# Designing a minibinder against a bacterial polyketide cyclase family protein

The surface this binder covers combines loops with exposed backbone, parts of strands, and helices rich in charged side chains. It belongs to a bacterial protein of the polyketide cyclase / dehydrase and lipid transport family. All structures and binding effects described here are computed predictions, and none has been measured.

Target sequence: MLAARSIDIAIRAPLTQAYGFASQPENFPRWAAGLSSSLHRQGDDWIAETPEGRAIVLFSPPNDVGILDHHVRLPGKPDIHIPLRMIANGEGTLVVFTLFGQPDMDDAAFDRDAELVAKDLHALKALLENLYPA

Starting binder, 91 residues: SLEEQLEAGEKLLRKLFKLERDTAKMDSVDEKRKAMKDFQKDFDDLLGDDKDFPDFDDVSDDEFEDNLDDYLYQFRKNLGIYNHEVREALQ

Computed backbone of the complex, before any changes:
Amino acid sequence: MLAARSIDIAIRAPLTQAYGFASQPENFPRWAAGLSSSLHRQGDDWIAETPEGRAIVLFSPPNDVGILDHHVRLPGKPDIHIPLRMIANGEGTLVVFTLFGQPDMDDAAFDRDAELVAKDLHALKALLENLYPA
Amino acid sequence: SLEEQLEAGEKLLRKLFKLERDTAKMDSVDEKRKAMKDFQKDFDDLLGDDKDFPDFDDVSDDEFEDNLDDYLYQFRKNLGIYNHEVREALQ
Repeated sequence: MLAARSIDIAIRAPLTQAYGFASQPENFPRWAAGLSSSLHRQGDDWIAETPEGRAIVLFSPPNDVGILDHHVRLPGKPDIHIPLRMIANGEGTLVVFTLFGQPDMDDAAFDRDAELVAKDLHALKALLENLYPA
Repeated sequence: SLEEQLEAGEKLLRKLFKLERDTAKMDSVDEKRKAMKDFQKDFDDLLGDDKDFPDFDDVSDDEFEDNLDDYLYQFRKNLGIYNHEVREALQ
């Protein structure tokens, strides 16, 4: 069982708008700079450069329940599941990111990853609230 | 050329990953400051020196250590956007 941390943010935009933006992989570089290095399309694949090397990113199919989960595939390693969910709350959206630690990761490294996720979620909030002002 | 700019931007991103690892292992503020200054030179050469970063020589030791993770994050953010924009222009 890996260490786990839930990191969330409330965004003042309806779920349909928030999901519509975040579910398009071409929008990831606009907000997910921290733990999601660079993301770009190559053929039918989505590719990111990571500290561990070049990865294929596998996104959840389009859906109406706010699931933005993706998997990170590195050569010779098991896929890494990245849970990311959006939950409607009235006229707003709660975004929930689940961060799992690696077995050999120390607490400081895990805390740094959590800080990167929090910064990325704040960037997403700022973008969505600027595009869809109340 | 845009291809050369993208190659340079991707190379710089790998240097940033190394900077992040190296500074996490350094014990000395002086070592961290030098590494950050060396990277900033390459960053400014590629992205331009109008970016919102301090001169790291002008930042106190306490301020530098308190903000190191924020400086690293801003490098990631700016470089990610740069590489993305160059890729979009190549389409």

Binder helix 3 supplies most of the starting interface. Its Asp70 and Tyr73 meet the target helix carrying Lys119, its Arg76 and Lys77 meet the target loop at Ala33 and Gly34, and its His84 and Arg87 reach target Pro29 and His40. Each mutant is compared with the baseline, the best design so far, and its changes are kept only if it ranks better.

1. Ala24→Gln in helix 1, with Asp69→Gln and Lys77→Val in helix 3, is predicted to weaken binding. Both glutamines rest against target Arg112, which their predecessors only graze, and Gln24 hydrogen-bonds to it. Val77 keeps the lysine's contact with target Ala33. These contacts do not explain the decline.

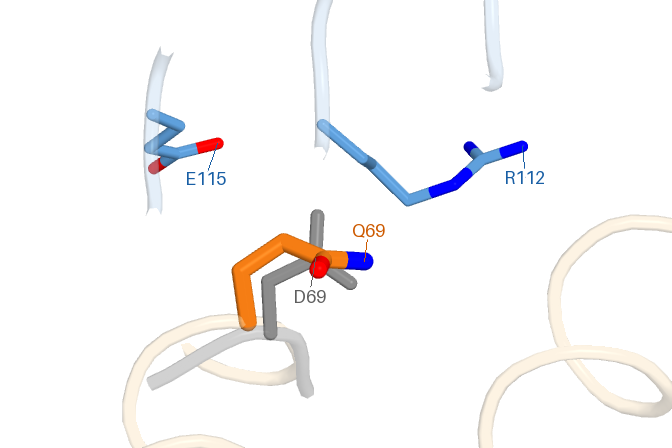
Asp69→Gln is shown near target Arg112 and Glu115, with the old side chain gray, the new one orange and target residues blue. These views use one predicted model apiece and draw its polar contacts as dashes; the text goes by what most predictions agree on, which may be fewer bonds.

2. With Phe17→Tyr in helix 1 and Arg76→Lys, predicted affinity decreases. Tyr17 preserves the ring's contacts with target Glu49, Thr50 and Pro51 and adds a hydrogen bond to the Glu49 backbone. Lys76 touches target Ala33 but lacks arginine's hydrogen bond to the Gly34 backbone, a loss that may outweigh the gain.

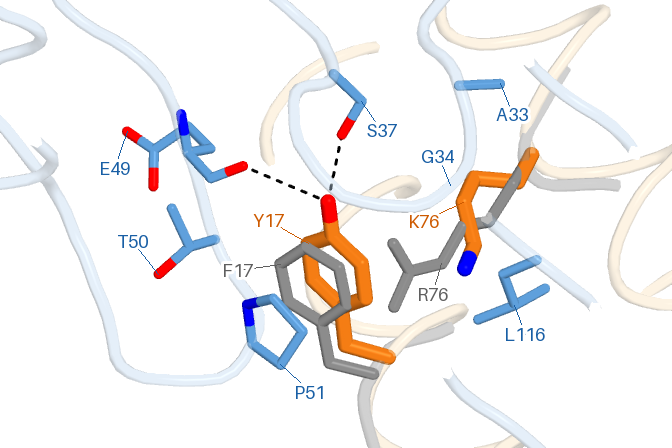
Phe17→Tyr and Arg76→Lys are shown with target Ala33, Gly34, Glu49, Thr50 and Pro51.

3. The mutant carrying Arg76→Gly and His84→Ile ranks far worse. It has no reliable placement on the target, so its contacts are unknown. Glycine removes the side chain that reaches target Gly34 and tends to destabilize helices, while isoleucine replaces the ring lying on target Pro29. Either change could be responsible.

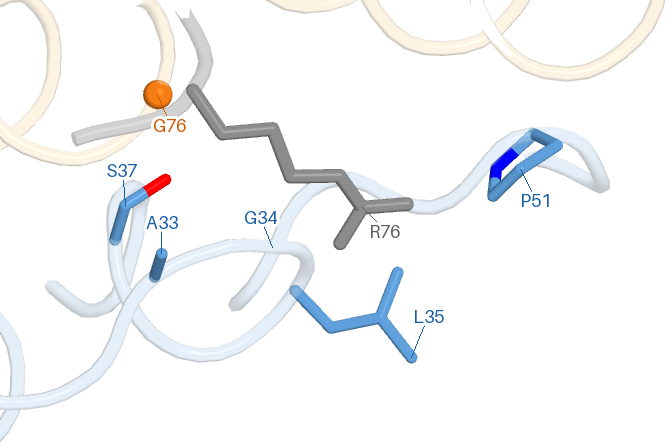
Arg76→Gly is shown beside target Ala33, Gly34, Leu35 and Ser37.

4. Together, Asp69→Lys, Arg76→Glu and Lys77→Ala are predicted to impair binding severely. No dependable bound structure emerges. Lys69 would bring positive charge near target Arg112 and Lys119, Glu76 cannot donate arginine's hydrogen bond to target Gly34, and Ala77 offers target Ala33 less surface. These possible costs cannot be separated.

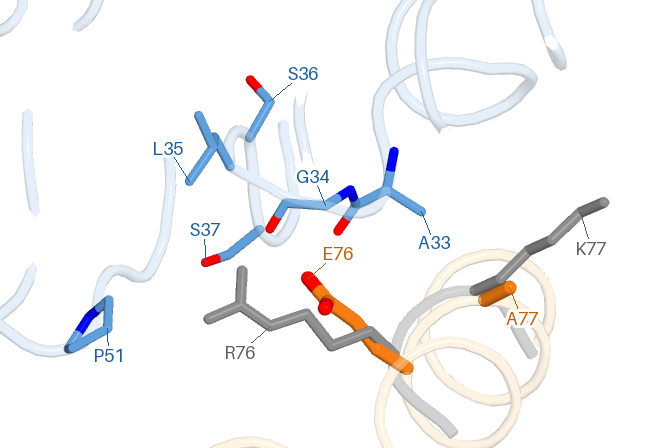
Arg76→Glu and Lys77→Ala are laid onto the baseline's pose near target Ala33, Gly34 and Ser37.

5. With Tyr73→Trp and Lys77→Leu, predicted binding is stronger. Trp73 retains tyrosine's contact with target Lys119 and hydrogen bond to Asp120, and its larger ring also reaches Ala33, Leu116 and Ala123. Leu77 adds target Trp31 to the existing Ala33 contact, and binder Asp69 gains a salt bridge to target Arg112. Broader nonpolar packing probably helps, and both changes enter the baseline.

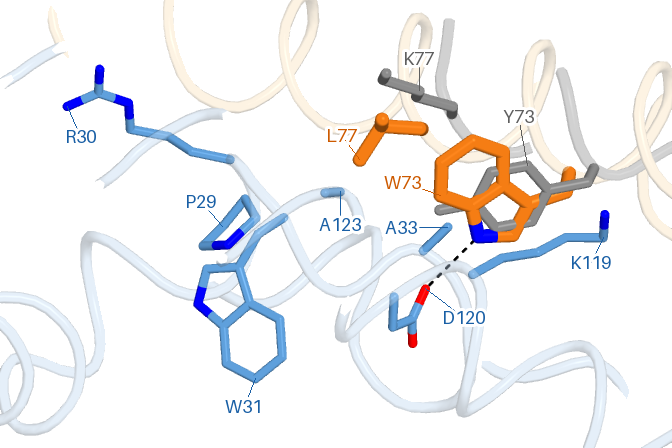
Tyr73→Trp and Lys77→Leu are shown among target Trp31, Ala33, Lys119, Asp120 and Ala123.

6. Combining Leu13→Met in helix 1 with Arg76→Lys and Ile81→Asn in helix 3 makes predicted binding much weaker. The mutant's position on the target is uncertain. In the baseline, Leu13 makes only glancing contact, whereas Arg76 bonds to target Gly34 and Ile81 leans on target Arg30, so the helix 3 changes seem the likelier causes.

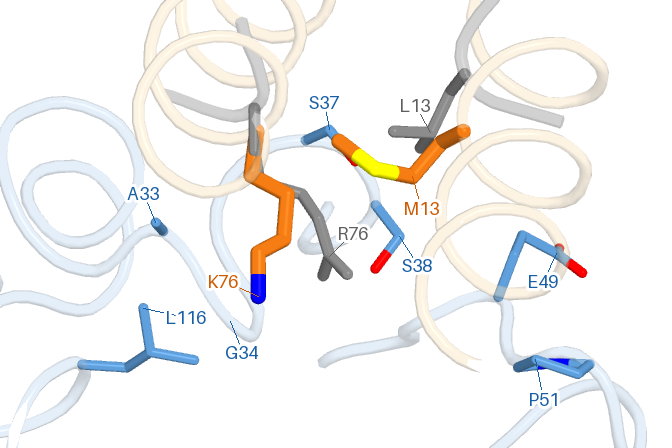
Arg76→Lys and Leu13→Met are shown with target Ala33, Gly34, Ser37, Ser38 and Glu49.

7. Arg76→Ile alone ranks far worse, and the complex cannot be modelled with confidence. The baseline arginine lies along target Ala33 and Ser37 while donating a hydrogen bond to the Gly34 backbone. Short, branched and nonpolar, isoleucine presumably lacks both the reach and the donor groups that suit this loop.

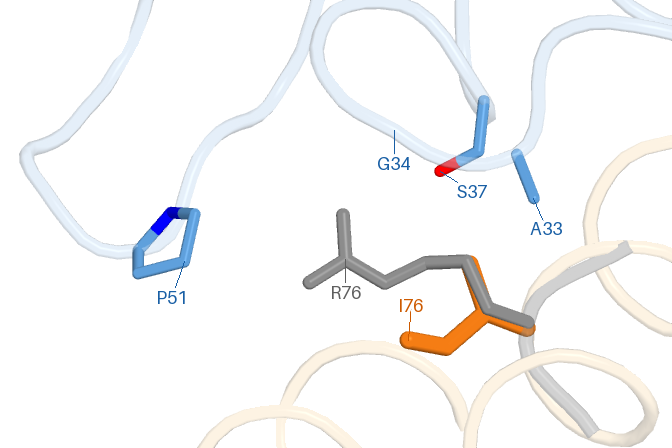
Arg76→Ile is laid onto the baseline's pose beside target Ala33, Gly34, Ser37 and Pro51.

8. With Arg76→Glu alone, predicted affinity decreases sharply. Again there is no trustworthy bound arrangement. Glutamate is polar, but its carboxylate accepts hydrogen bonds, as do the target loop's backbone oxygens. It is therefore likely a poor partner for the site that arginine occupies.

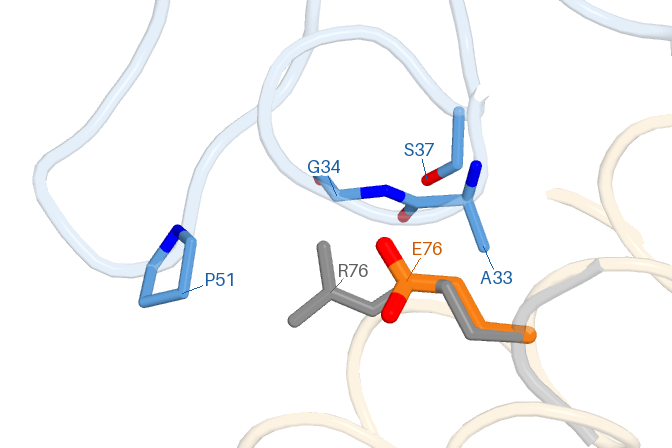
Arg76→Glu is laid onto the baseline's pose beside target Ala33, Gly34, Ser37 and Pro51.

9. Arg87→Lys, near the end of helix 3, is predicted to impair binding. Lysine keeps the contact with target His40 and adds a hydrogen bond to it. Elsewhere, binder Leu13 gains contact with target Glu49, and binder His84 bonds to the target's Leu39 backbone. However, binder Arg76 loses its bond to target Gly34, and binder Glu10 approaches the like-charged Glu49. These mixed shifts leave the cause unclear.

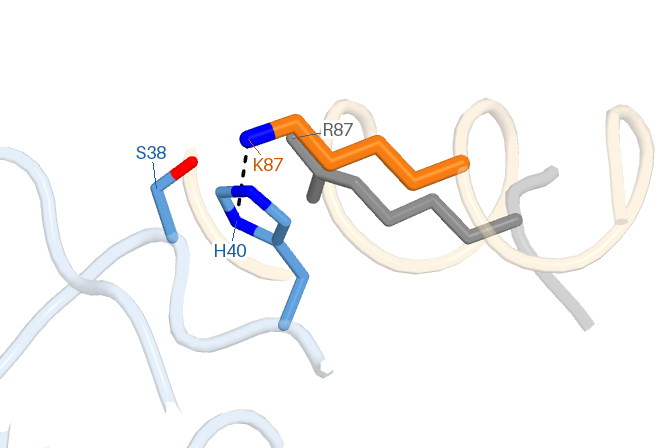
Arg87→Lys is shown with target Ser38 and His40.

10. Trp73→Ala is predicted to weaken binding greatly, leaving no well-defined placement. A methyl group can neither span target Ala33, Leu116, Lys119 and Ala123 nor hydrogen-bond to Asp120. Because this change stands alone, it suggests that the large ring anchors the interface.

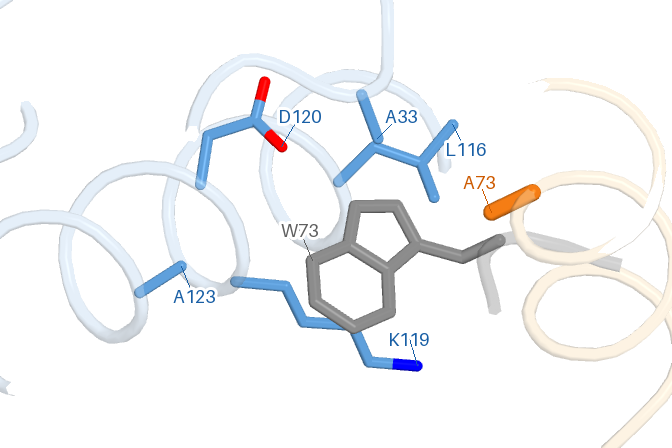
Trp73→Ala is shown among target Ala33, Leu116, Lys119, Asp120 and Ala123.

11. With Arg87→Trp, predicted affinity increases, and the change joins the baseline. Where arginine touches target His40, tryptophan also covers Arg41, so a broad neutral ring may suit this patch better than a positive charge. Binder Asn83 and Leu13 gain contact with target Ser38 and Glu49, respectively. The gain comes although binder Glu10 nears Glu49 and binder Asp69 loses its salt bridge. Binder Arg76 moves its hydrogen bond from the backbone of target Gly34 to that of Ala33.

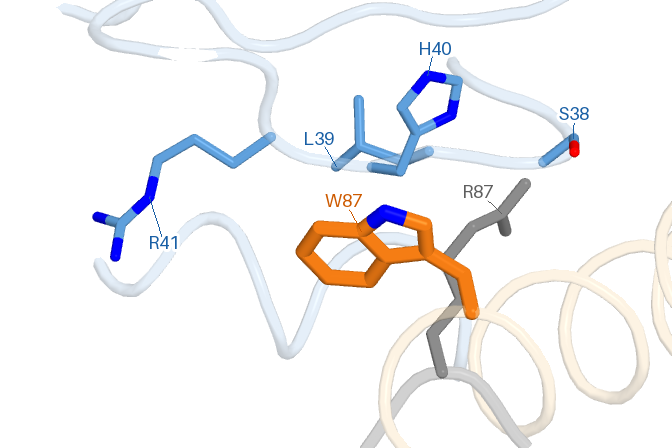
Arg87→Trp is shown with target Ser38, Leu39, His40 and Arg41.

12. The helix 3 changes Arg76→Gln, Gly80→Arg and Glu88→Asp together rank far worse. Without a credible bound structure, only the old contacts offer clues. Glutamine may fall short of the target's Ala33 backbone, and Arg80 may crowd target Pro29 and Ser38, which glycine just brushes. The replaced Glu88 has little contact with target Glu26.

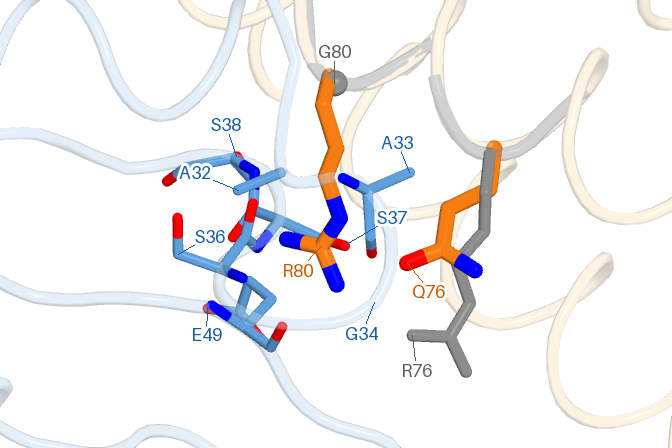
Gly80→Arg and Arg76→Gln are laid onto the baseline's pose near target Ala33, Gly34, Ser37 and Ser38.

13. Asp44→Glu in helix 2, with Asp69→Ser and Glu85→Asp in helix 3, is predicted to improve binding, and all three are carried forward. Ser69 removes a negative charge close to target Glu115. Asp85 forms a salt bridge with target Arg30, where the longer glutamate has no lasting contact. Either electrostatic effect could explain the gain, while position 44 has no stable target partner before or after.

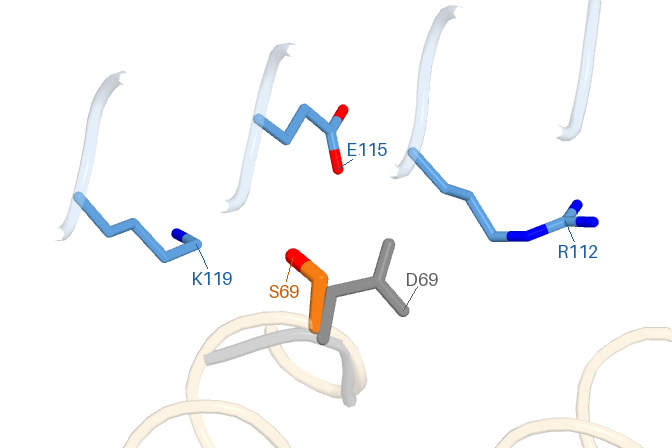
Asp69→Ser is shown near target Arg112, Glu115 and Lys119.

14. With Leu13→Pro, Asp85→Glu and Glu88→Ile, predicted binding is far weaker. Pro13 gives up target Ser37 and Glu49 and only skims Pro51, Glu85 loses the salt bridge to target Arg30, and position 88 remains unengaged. The binder shifts, separating its Phe17, Leu77 and Ile81 from target Glu49, Trp31 and Arg30, respectively. Proline may distort helix 1, though its effect is not isolated.

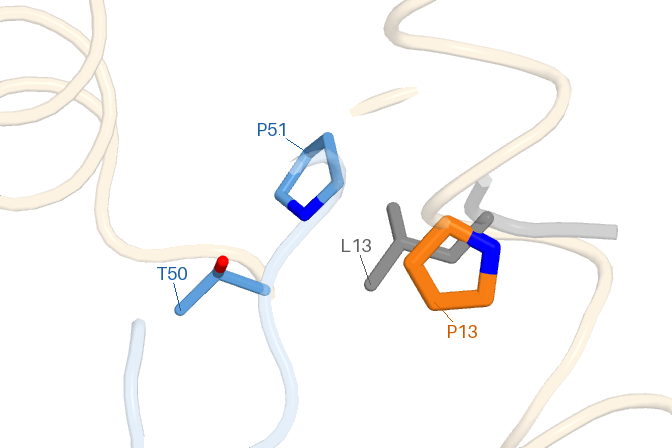
Leu13→Pro is shown near target Thr50 and Pro51, with the old binder laid onto the new pose.

15. His84→Arg ranks worse. Histidine nestles against target Glu26 and Pro29 and hydrogen-bonds to the Leu39 backbone, whereas arginine keeps Pro29 and bonds to the Glu26 backbone instead. Binder Asp85 also loses its salt bridge to target Arg30. The compact ring appears to fit this site better.

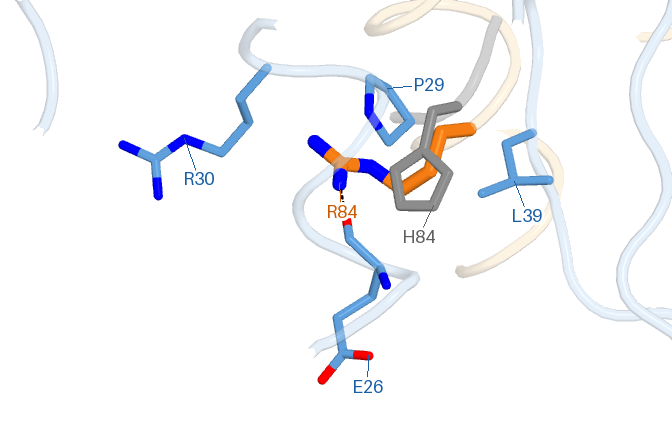
His84→Arg is shown with target Glu26, Pro29, Arg30 and Leu39.

16. Trp73→His and Asn83→Leu, both in helix 3, are predicted to weaken binding. His73 keeps target Lys119 and the Asp120 hydrogen bond but no longer reaches Ala33, Leu116 or Ala123, a plausible cost of the smaller ring. Leu83 touches target Ser38, as asparagine does. Binder Gln91 gains a bond to the backbone of target Arg41, but binder Trp87 leaves that residue and Asp85 loses its salt bridge.

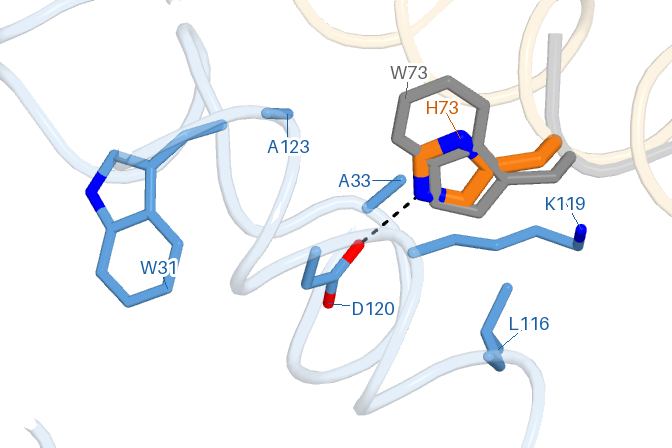
Trp73→His is shown among target Ala33, Leu116, Lys119, Asp120 and Ala123.

17. With Leu13→Met and Arg14→Glu in helix 1, predicted affinity decreases. Met13 stays against target Ser37 but loses Glu49, and Glu14 lacks arginine's faint contact with that same glutamate. Reduced packing could be responsible, as could added negative charge near an acidic target residue.

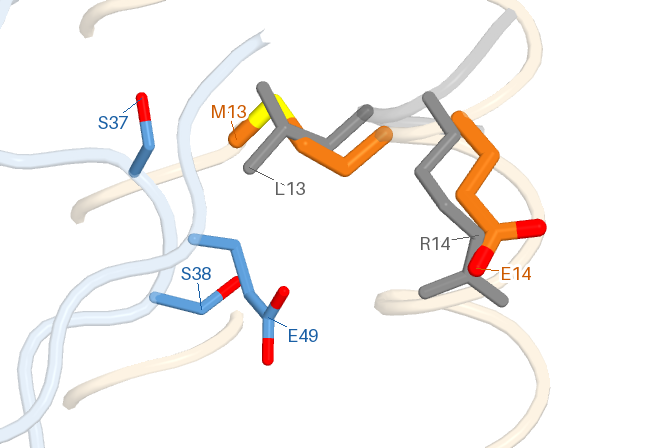
Leu13→Met and Arg14→Glu are shown with target Ser37, Ser38 and Glu49.

18. The mutant combining Trp73→Tyr, Arg76→Lys and Trp87→Arg ranks far worse. Tyr73 hydrogen-bonds to target Asp120 and the Lys119 backbone but loses Leu116 and Ala123. Lys76 touches target Ala33 and Ser37 without bonding to the backbone, and Arg87 keeps target His40 but loses Arg41. Binder Leu13, Asn83 and His84 also shed contacts. Tyrosine's extra hydrogen bond apparently cannot offset these combined losses.

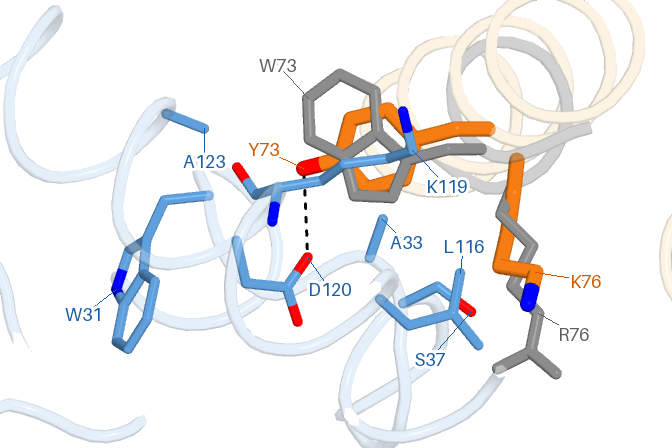
Trp73→Tyr and Arg76→Lys are shown with target Ala33, Ser37, Leu116, Lys119, Asp120 and Ala123.

The best design overall is mutant 13, which ranks far better than the start and has a confidently predicted interface. It carries Asp44→Glu, Asp69→Ser, Tyr73→Trp, Lys77→Leu, Glu85→Asp and Arg87→Trp.

Final binder sequence: SLEEQLEAGEKLLRKLFKLERDTAKMDSVDEKRKAMKDFQKDFEDLLGDDKDFPDFDDVSDDEFEDNLSDYLWQFRLNLGIYNHDVWEALQ

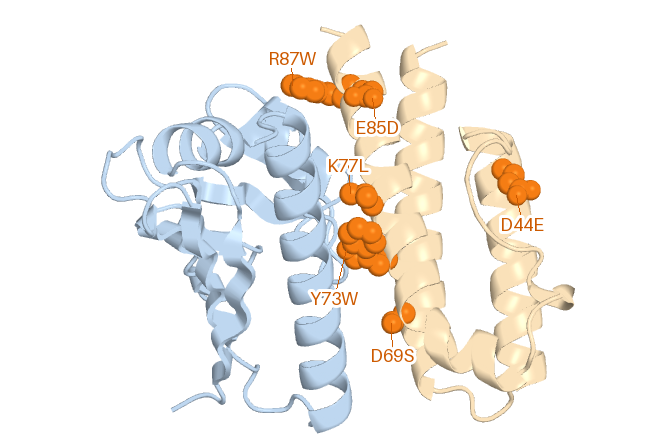
The final complex is shown with the target pale blue, the binder pale orange and side chains that differ from the start as orange spheres.

The predictions favor an interface carried by binder helix 3, with the clearest evidence at positions changed singly. Position 73 favors tryptophan, which covers nonpolar surface around target Leu116 and Ala123 while bonding to Asp120. Position 76 favors arginine, a long donor that reaches the target backbone at Ala33 or Gly34, and every mutant replacing it ranks worse. At position 87, beside target His40 and Arg41, tryptophan outranks both arginine and lysine. At position 84, against target Pro29, compact histidine outranks arginine.

Grouped changes give more tentative support to binder Leu77 against target Trp31 and Ala33, binder Asp85 opposite target Arg30, and a small neutral residue at position 69 near target Glu115. The modelled interface also retains binder Asp70 paired with target Lys119, binder Ile81 on target Arg30, and binder Leu13 and Phe17 around target Glu49.

The predictions argue against shrinking the ring at position 73 or replacing Arg76, even with lysine, and less directly against proline in helix 1 or extra negative charge near target Glu49. They favor broad packing combined with well-placed polar contacts, since mutants that gain a hydrogen bond can still rank worse.